# Tuning a nanobody against an EthD domain protein

The starting design is a 113-residue nanobody that sits against the helices and an adjoining loop of an EthD domain-containing protein from Actinomycetes. Nothing here was measured: all structures and effects on binding are computed predictions.

Target: MSYKIVAFLAKREGLSMEDFVDYYENRHVPLVLGLPETPNSYVRNYIEPSGDDIEFDVISELRFDDEGAYKRWIAAMFAPNSGIPEDEDQFLDRRRTRSHVVRECPISSVQ

Starting nanobody: QVQLVESGGGLVQPGRSLRLSCAASGYTFIGFYMAWYRQAPGKQRELVASIFRSGSTVYADSVKGRFTISRDNGKNTVYLQMNSLKPEDTAVYYCNVPTPDYWGQGTQVTVSS

Backbone model:
Amino acid sequence: MSYKIVAFLAKREGLSMEDFVDYYENRHVPLVLGLPETPNSYVRNYIEPSGDDIEFDVISELRFDDEGAYKRWIAAMFAPNSGIPEDEDQFLDRRRTRSHVVRECPISSVQ
Amino acid sequence: QVQLVESGGGLVQPGRSLRLSCAASGYTFIGFYMAWYRQAPGKQRELVASIFRSGSTVYADSVKGRFTISRDNGKNTVYLQMNSLKPEDTAVYYCNVPTPDYWGQGTQVTVSS
């Protein structure tokens, strides 16, 4: 796994967390995975309630073989008739969406 | 085959109200997520309001406080109550359910004096 993206997503005003998770998992994820280019890994980390103001509701991790695979996926996501930007507008506050390429530093397993 | 039928559009004066209805029918009701979109001449289609499986609602900023989306699950029908209508609300209003293949024909709303 050589190319990792971390995306910070906020739910749209008016959604309960229940409806947000349901839509993301059962509507949006299948649409993304139906594209001609897909990530090797797609993990959604829903932030547990803490009573604090939460800037983001979910942290999504995506992995690709390389930067080229990521760029082809971005092109597929935002192609004119992909439907993905319209679907995101249903449940995401895209103004608060941020994503970053990250360098992952895991603890080595010792066997 | 899923069919969406919008009704309730028309010509009204500014400040008046309309109520749109969208009735869904077909083999399988898939209306856990239902939405209203609108398209004015020369503009892109935009989201107006959505209602989600457990009842959460989402509104475009331009209609918040004036429009209310609601649902009758027993009738597979979604409503859009449009109050305090403005000329900029003039558009064709479309009903949508959560696949890209299911759109109604649209109903015209015209707000003019």
């Amino acid at each position: 796994m050589s190319y990792k993206i971390v995306a910070f997503l906020a739910k749209r005003e008016g959604l309960s967390m229940e409806d947000f998770v349901d839509y993301y998992e059962n509507r949006h994820v299948p649409l993304v995975l139906g594209l001609p280019e897909t990530p090797n890994s797609y993990v959604r980390n829903y932030i547990e309630p803490s009573g604090d103001d939460i800037e983001f509701d979910v942290i999504s991790e995506l992995r690709f073989d390389d930067e080229g695979a990521y760029k082809r996926w971005i092109a597929a996501m935002f192609a004119p008739n992909s439907g993905i930007p319209e679907d995101e507008d249903q449940f995401l506050d895209r103004r608060r969406t941020r994503s970053h390429v990250v360098r992952e530093c895991p603890i080595s397993s010792v066997q | 085959q899923v069919q969406l039928v919008e009704s309730g559009g028309g010509l009204v004066q500014p400040g008046r109200s309309l109520r749109l209805s969208c009735a869904a029918s077909g083999y399988t009701f898939i209306g856990f997520y239902m939405a209203w979109y609108r398209q004015a001449p020369g503009k892109q289609r935009e989201l107006v309001a959505s209602i989600f499986r457990s009842g959460s609602t989402v509104y475009a900023d331009s209609v918040k406080g004036r429009f209310t989306i609601s649902r009758d699950n027993g009738k597979n029908t979604v409503y859009l109550q449009m109050n305090s209508l403005k000329p900029e609300d003039t558009a064709v209003y479309y009903c949508n359910v959560p696949t890209p293949d299911y759109w109604g024909q649209g109903t015209q709303v015209t707000v003019s004096s």

Residues are numbered sequentially along each chain, not by an antibody scheme.

The nanobody's second binding loop, CDR2, supplies much of the interface. Its Phe52 rests against target Leu15, Asp19, Tyr23 and Phe91, its Arg53 forms a salt bridge with target Asp22, and its Ser54 hydrogen-bonds to target Asp19. CDR1 meets target Tyr23, and CDR3 reaches target Arg27. Each variant is made from the best design so far, called the baseline, and compared with it.

## 1. S56A/V58K

In CDR2, Ser56 touches target Leu15 and hydrogen-bonds to Ser16 and Asp19, while Val58 lies against target Arg12 and Leu15. The pair of mutations is predicted to be damaging, and no reliable binding pose emerges. Losing the serine hydroxyl may contribute, but the two effects cannot be separated.

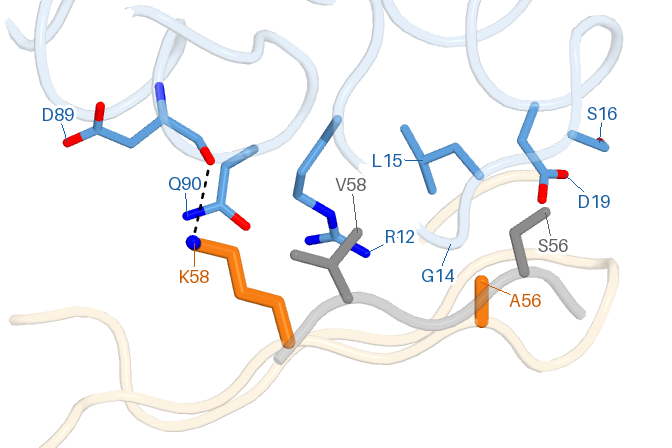
S56A/V58K near target Arg12, Leu15, Ser16 and Asp19, with old side chains gray, new ones orange and target residues blue. Throughout, dashed lines are the polar contacts of just the one model drawn; the discussion ignores those that don't recur across predictions.

## 2. T57P

Thr57 in CDR2 only grazes target Glu13, Gly14 and Leu15. The calculation disfavors proline and cannot place the nanobody with confidence. With so little contact to lose, the cause may be a change in local backbone shape.

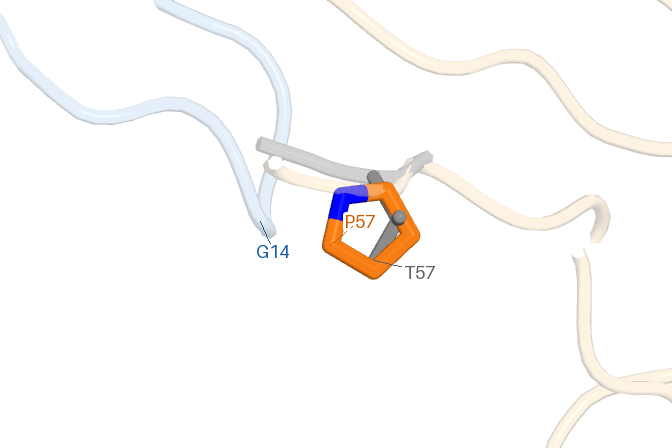
T57P near target Gly14, overlaid on the baseline pose.

## 3. V58K/P98N

Nanobody Val58 touches target Arg12 and Leu15, while Pro98 in CDR3 rests on target Arg27 and bonds to it through the backbone. This combination is predicted to be strongly advantageous and becomes the baseline.

The pose shifts. Lys58 lies against target Asp89 and Gln90, despite the like charge of nearby Arg12, and Asn98 keeps the backbone bond. Nanobody Phe32 gains contact with target Asp22, Tyr23 and Asn26. In exchange, nanobody Tyr37 loses its bond to target Gln90, and Ser56 lets go of target Leu15 and the Ser16 backbone. The new seating may explain the gain, though neither mutation can be credited alone.

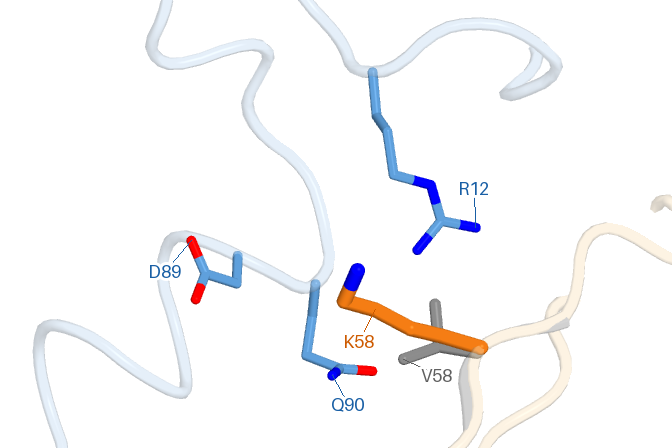
V58K near target Arg12, Asp89 and Gln90, with the old nanobody overlaid on the new pose.

## 4. N96D

Asn96 in CDR3 hydrogen-bonds to target Arg27. Aspartate is strongly disfavored, leaving the pose uncertain. An acid beside an arginine looks attractive, and the contacts do not explain this result.

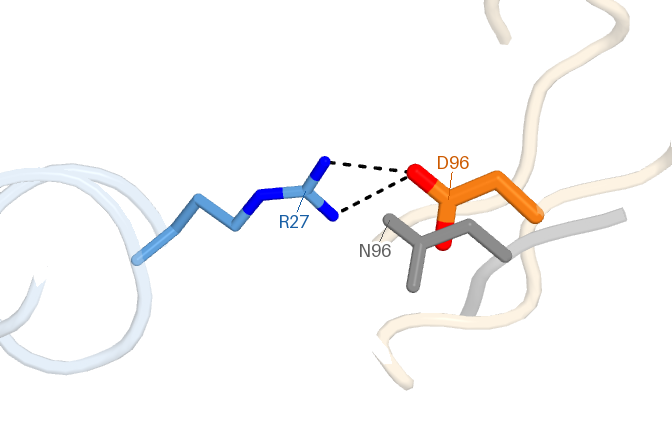
N96D beside target Arg27.

## 5. F52G/P100L

Nanobody Phe52 covers target Leu15, Asp19 and Tyr23, and Pro100 in CDR3 meets target Arg27 and Leu31. Changing both is predicted to be very damaging, with no dependable pose. Glycine probably leaves a gap where the ring was, although the leucine may also matter.

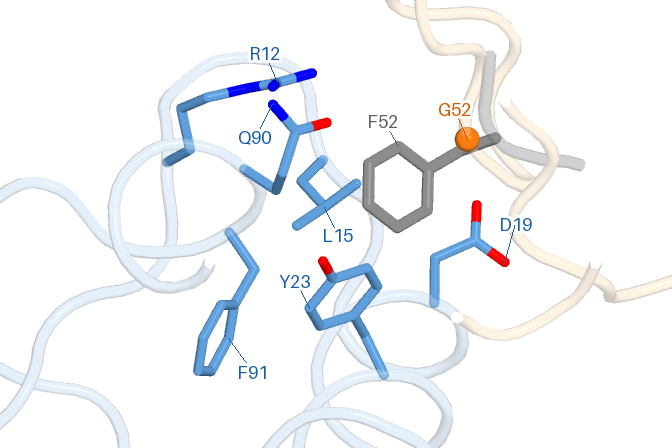
F52G near target Leu15, Asp19 and Tyr23, overlaid on the baseline pose.

## 6. S56R

In this baseline, nanobody Ser56 hydrogen-bonds to target Arg12. The calculation strongly disfavors arginine and finds no convincing complex. A long, positive side chain may crowd the target loop and repel its Arg12.

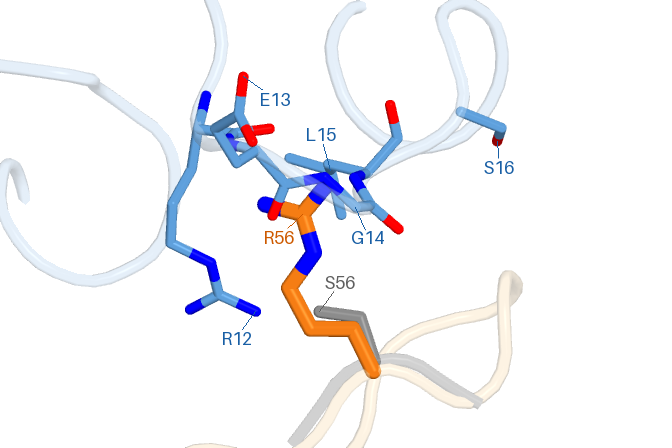
S56R beside target Arg12 through Ser16, overlaid on the baseline pose.

## 7. Y33P/K58I

Tyr33 in CDR1 leans on target Tyr23 and Arg27 and hydrogen-bonds to Gln90. Nanobody Lys58 touches target Asp89 and Gln90. The double mutation is predicted to be highly damaging, and the pose becomes unreliable. It replaces two partners of target Gln90 at once, a plausible cause.

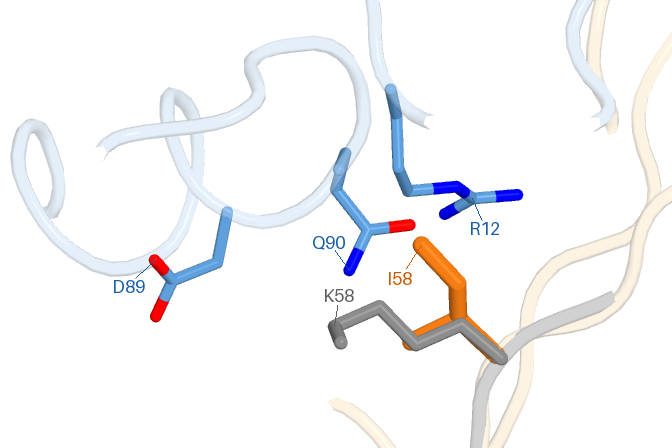
K58I near target Arg12, Asp89 and Gln90, overlaid on the baseline pose.

## 8. F32K/P100M

Phe32 in CDR1 lies along target Asp22, Tyr23 and Asn26, while nanobody Pro100 contacts target Arg27 and Leu31. This variant is heavily disfavored and has no clear placement. Two flexible chains may be poor substitutes for rings that fit the helix surface.

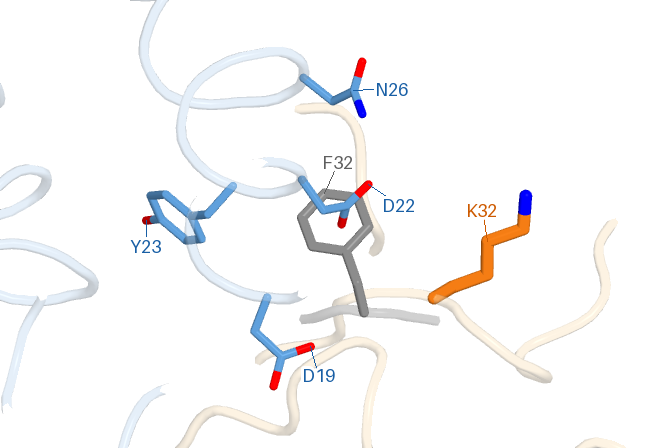
F32K near target Asp19, Asp22, Tyr23 and Asn26.

## 9. G31D/N98D

Gly31 in CDR1 has no consistent target contact, and nanobody Asn98 bonds through its backbone to target Arg27. The two aspartates are predicted to be very damaging, with no trustworthy pose. A backbone bond could in principle survive, so the added charge or lost glycine flexibility may be responsible.

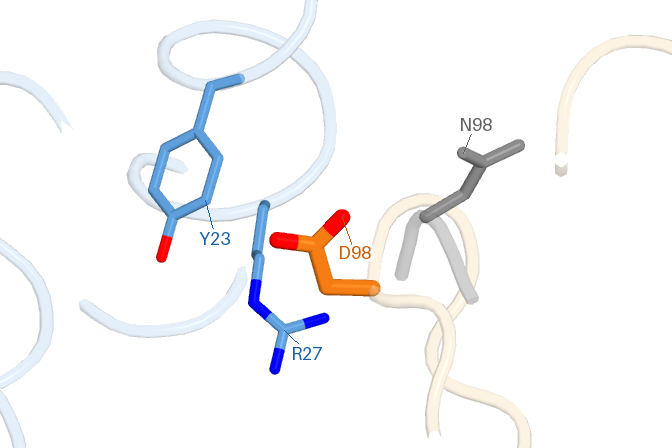
N98D near target Tyr23 and Arg27, overlaid on the baseline pose.

## 10. N96W

Tryptophan replaces nanobody Asn96, a hydrogen-bond partner of target Arg27. It is strongly disfavored, and the complex is poorly defined. Together with N96D, this suggests that the position needs a small, neutral, polar side chain.

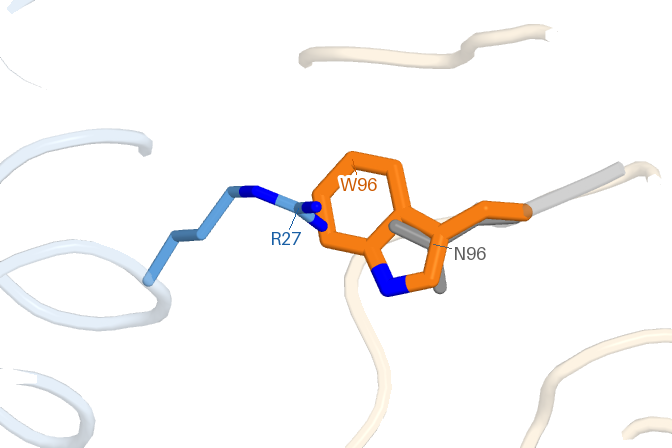
N96W beside target Arg27, overlaid on the baseline pose.

## 11. Y33S

Nanobody Tyr33, which contacts target Tyr23, Arg27 and Gln90, now changes alone. Serine is predicted to be severely damaging and yields no reliable pose. It keeps a hydroxyl, but is probably too short to bridge those residues as the ring does.

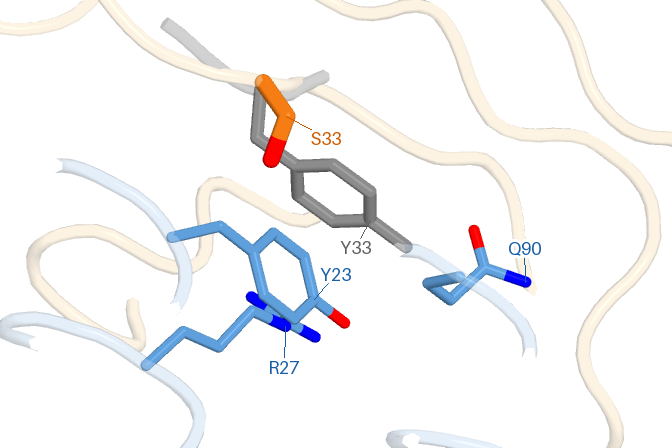
Y33S near target Tyr23, Arg27 and Gln90, overlaid on the baseline pose.

## 12. F52H

The ring of nanobody Phe52 sits against target Leu15, Asp19 and Tyr23. The calculation heavily disfavors histidine and leaves the placement in doubt. A smaller, more polar ring likely suits this partly hydrophobic patch less well.

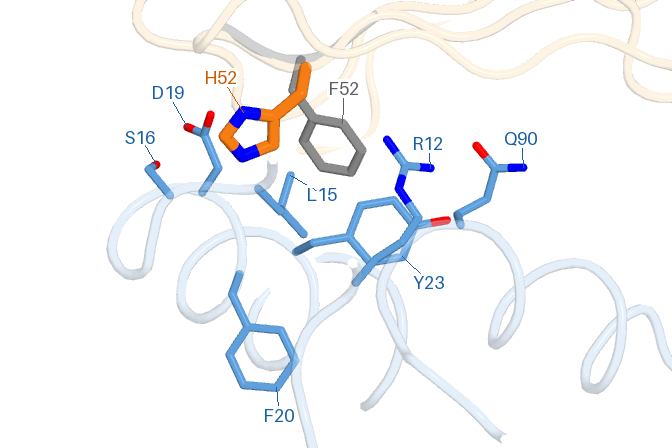
F52H near target Leu15, Asp19 and Tyr23, overlaid on the baseline pose.

## 13. F52Y

This mutation adds a hydroxyl to the same nanobody ring, beside target Leu15, Asp19 and Tyr23. It is predicted to be very damaging, with no convincing pose. The site may lack either room or a bonding partner for a polar group.

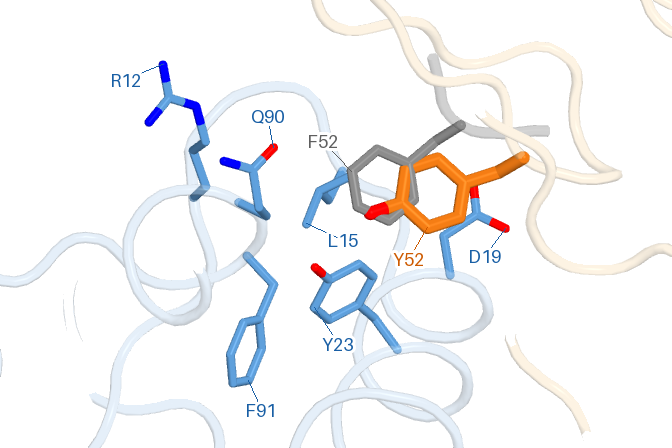
F52Y among target Leu15, Asp19, Tyr23, Gln90 and Phe91.

## 14. F32L

Nanobody Phe32 spans target Asp22, Tyr23 and Asn26. Leucine is strongly disfavored, and no dependable arrangement appears. Hydrophobicity alone seems insufficient, so the ring's size and flat face may matter.

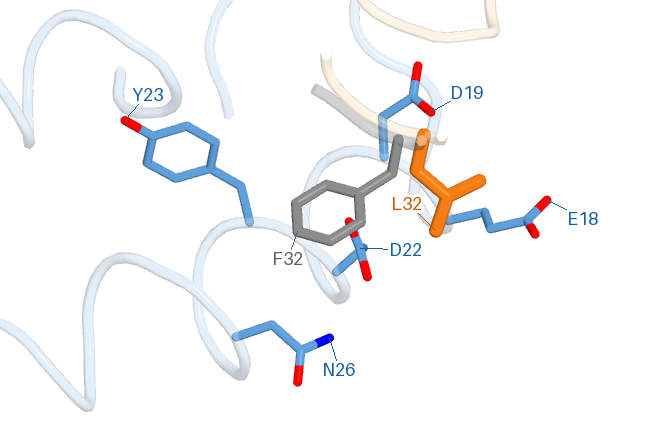
F32L near target Glu18, Asp22, Tyr23 and Asn26.

## 15. F32H

Histidine puts a different ring where nanobody Phe32 meets target Asp22, Tyr23 and Asn26. The swap is predicted to be highly damaging. His32 touches and hydrogen-bonds to target Asp22 but loses the other two contacts, and nanobody Arg53 loses a salt bridge to target Asp19. The new bond apparently cannot replace the broader packing.

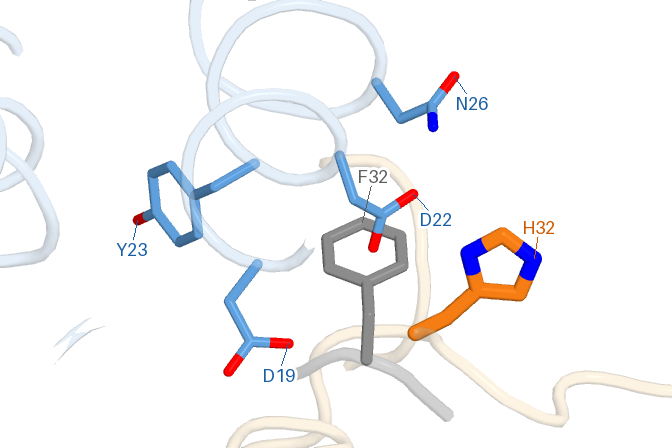
F32H near target Asp19, Asp22, Tyr23 and Asn26.

## 16. Y33N/R53V

Nanobody Tyr33 engages target Tyr23, Arg27 and Gln90, while Arg53 in CDR2 forms salt bridges with target Glu18, Asp19 and Asp22. The calculation strongly disfavors the pair and settles on no clear pose. Losing the charge pairing may hurt, but Y33S suggests that removing the tyrosine could be enough.

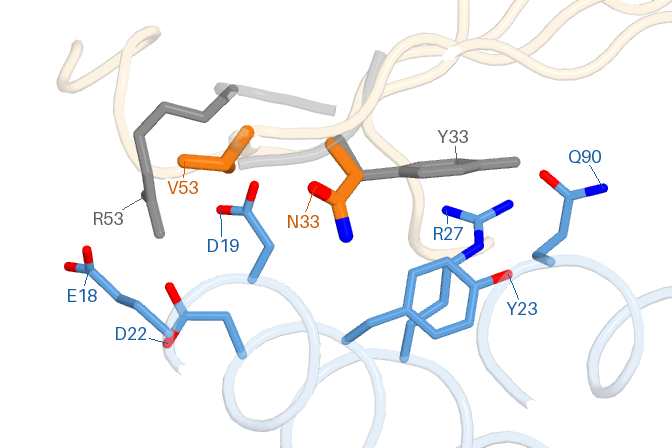
Y33N/R53V near target Glu18, Asp19, Asp22, Tyr23, Arg27 and Gln90, overlaid on the baseline pose.

## 17. S56P

Proline replaces nanobody Ser56, which hydrogen-bonds to target Arg12. The mutation is predicted to be advantageous and joins V58K/P98N in the baseline.

Pro56 nestles against target Gly14 and Leu15. Nanobody Ser54 now touches target Ser16 and bonds to its backbone, and nanobody Phe52 reaches target Gln90. Meanwhile, Phe32 leaves target Tyr23 and Asn26, and Arg53 loses its salt bridge to target Asp19. A compact, rigid ring may fit this target loop and steady CDR2 in a way arginine cannot.

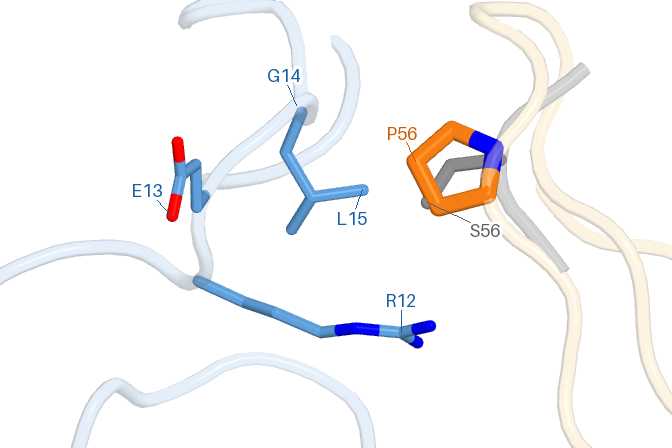
S56P beside target Arg12, Glu13, Gly14 and Leu15.

## 18. T57P

In the new baseline, nanobody Thr57 makes a backbone hydrogen bond to target Arg12. Proline is strongly disfavored, with no credible pose. As in variant 2, it may distort the backbone, now with a bond at stake.

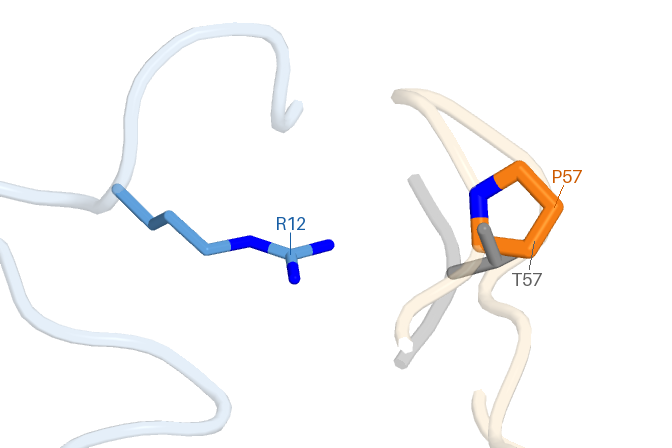
T57P beside target Arg12.

## 19. T57D

Aspartate brings a negative charge to nanobody position 57, where the threonine backbone bonds to target Arg12. The change is predicted to be very damaging. Asp57 does form a salt bridge with that arginine, but nanobody Ser54 loses its contacts with target Ser16 and its backbone bond to Asp19. The new pairing seems to cost CDR2 its fit elsewhere.

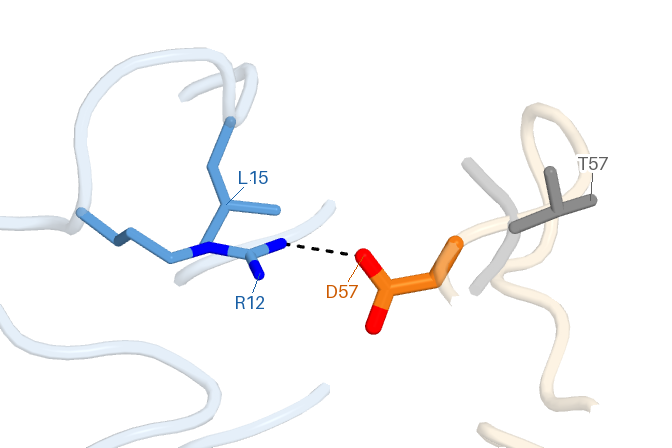
T57D near target Arg12 and Leu15, with the old nanobody overlaid on the new pose.

## The final design and what the target wants

The best design is variant 17, which carries S56P/V58K/P98N. The calculation strongly favors it over the start, with moderate confidence in its interface.

Final nanobody: QVQLVESGGGLVQPGRSLRLSCAASGYTFIGFYMAWYRQAPGKQRELVASIFRSGPTKYADSVKGRFTISRDNGKNTVYLQMNSLKPEDTAVYYCNVNTPDYWGQGTQVTVSS

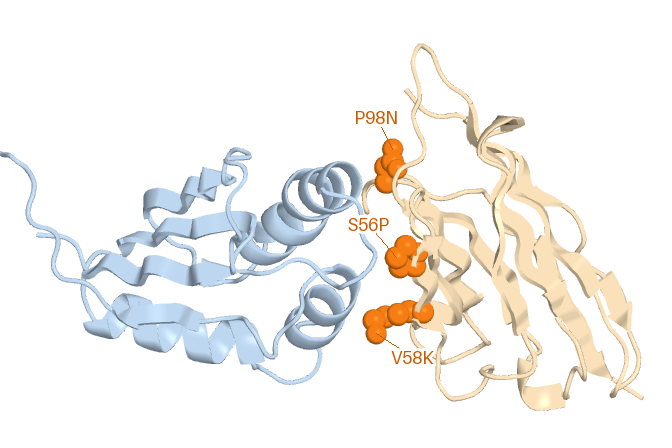
The final complex, with the target pale blue, the nanobody pale orange and the S56P/V58K/P98N side chains as orange spheres.

The predictions favor three aromatic residues on the nanobody. Phe52 covers target Leu15, Asp19, Tyr23 and Gln90, and neither histidine nor tyrosine can stand in for it. Tyr33 links target Tyr23, Arg27 and Gln90 and appears to need its full reach. Phe32, which ends up against target Glu18 and Asp22, is preferred to leucine or histidine.

In CDR2, they favor compact Pro56 against target Gly14 and Leu15, with Ser54 bonding to target Ser16 and Asp19, and Thr57 to target Arg12. Lys58 lies against target Asp89 and Gln90, though its benefit appears only alongside P98N. In CDR3, neutral Asn96, the backbones of Asn98 and Thr99, and Pro100 together hold target Arg27.

The predictions argue against shrinking the aromatic side chains, adding polarity to either phenylalanine, or placing arginine at nanobody position 56, proline at 57 or tryptophan at 96. They also disfavor aspartate at 57 or 96, even beside a target arginine. On this surface, preserving the fit appears to matter more than adding an opposite charge.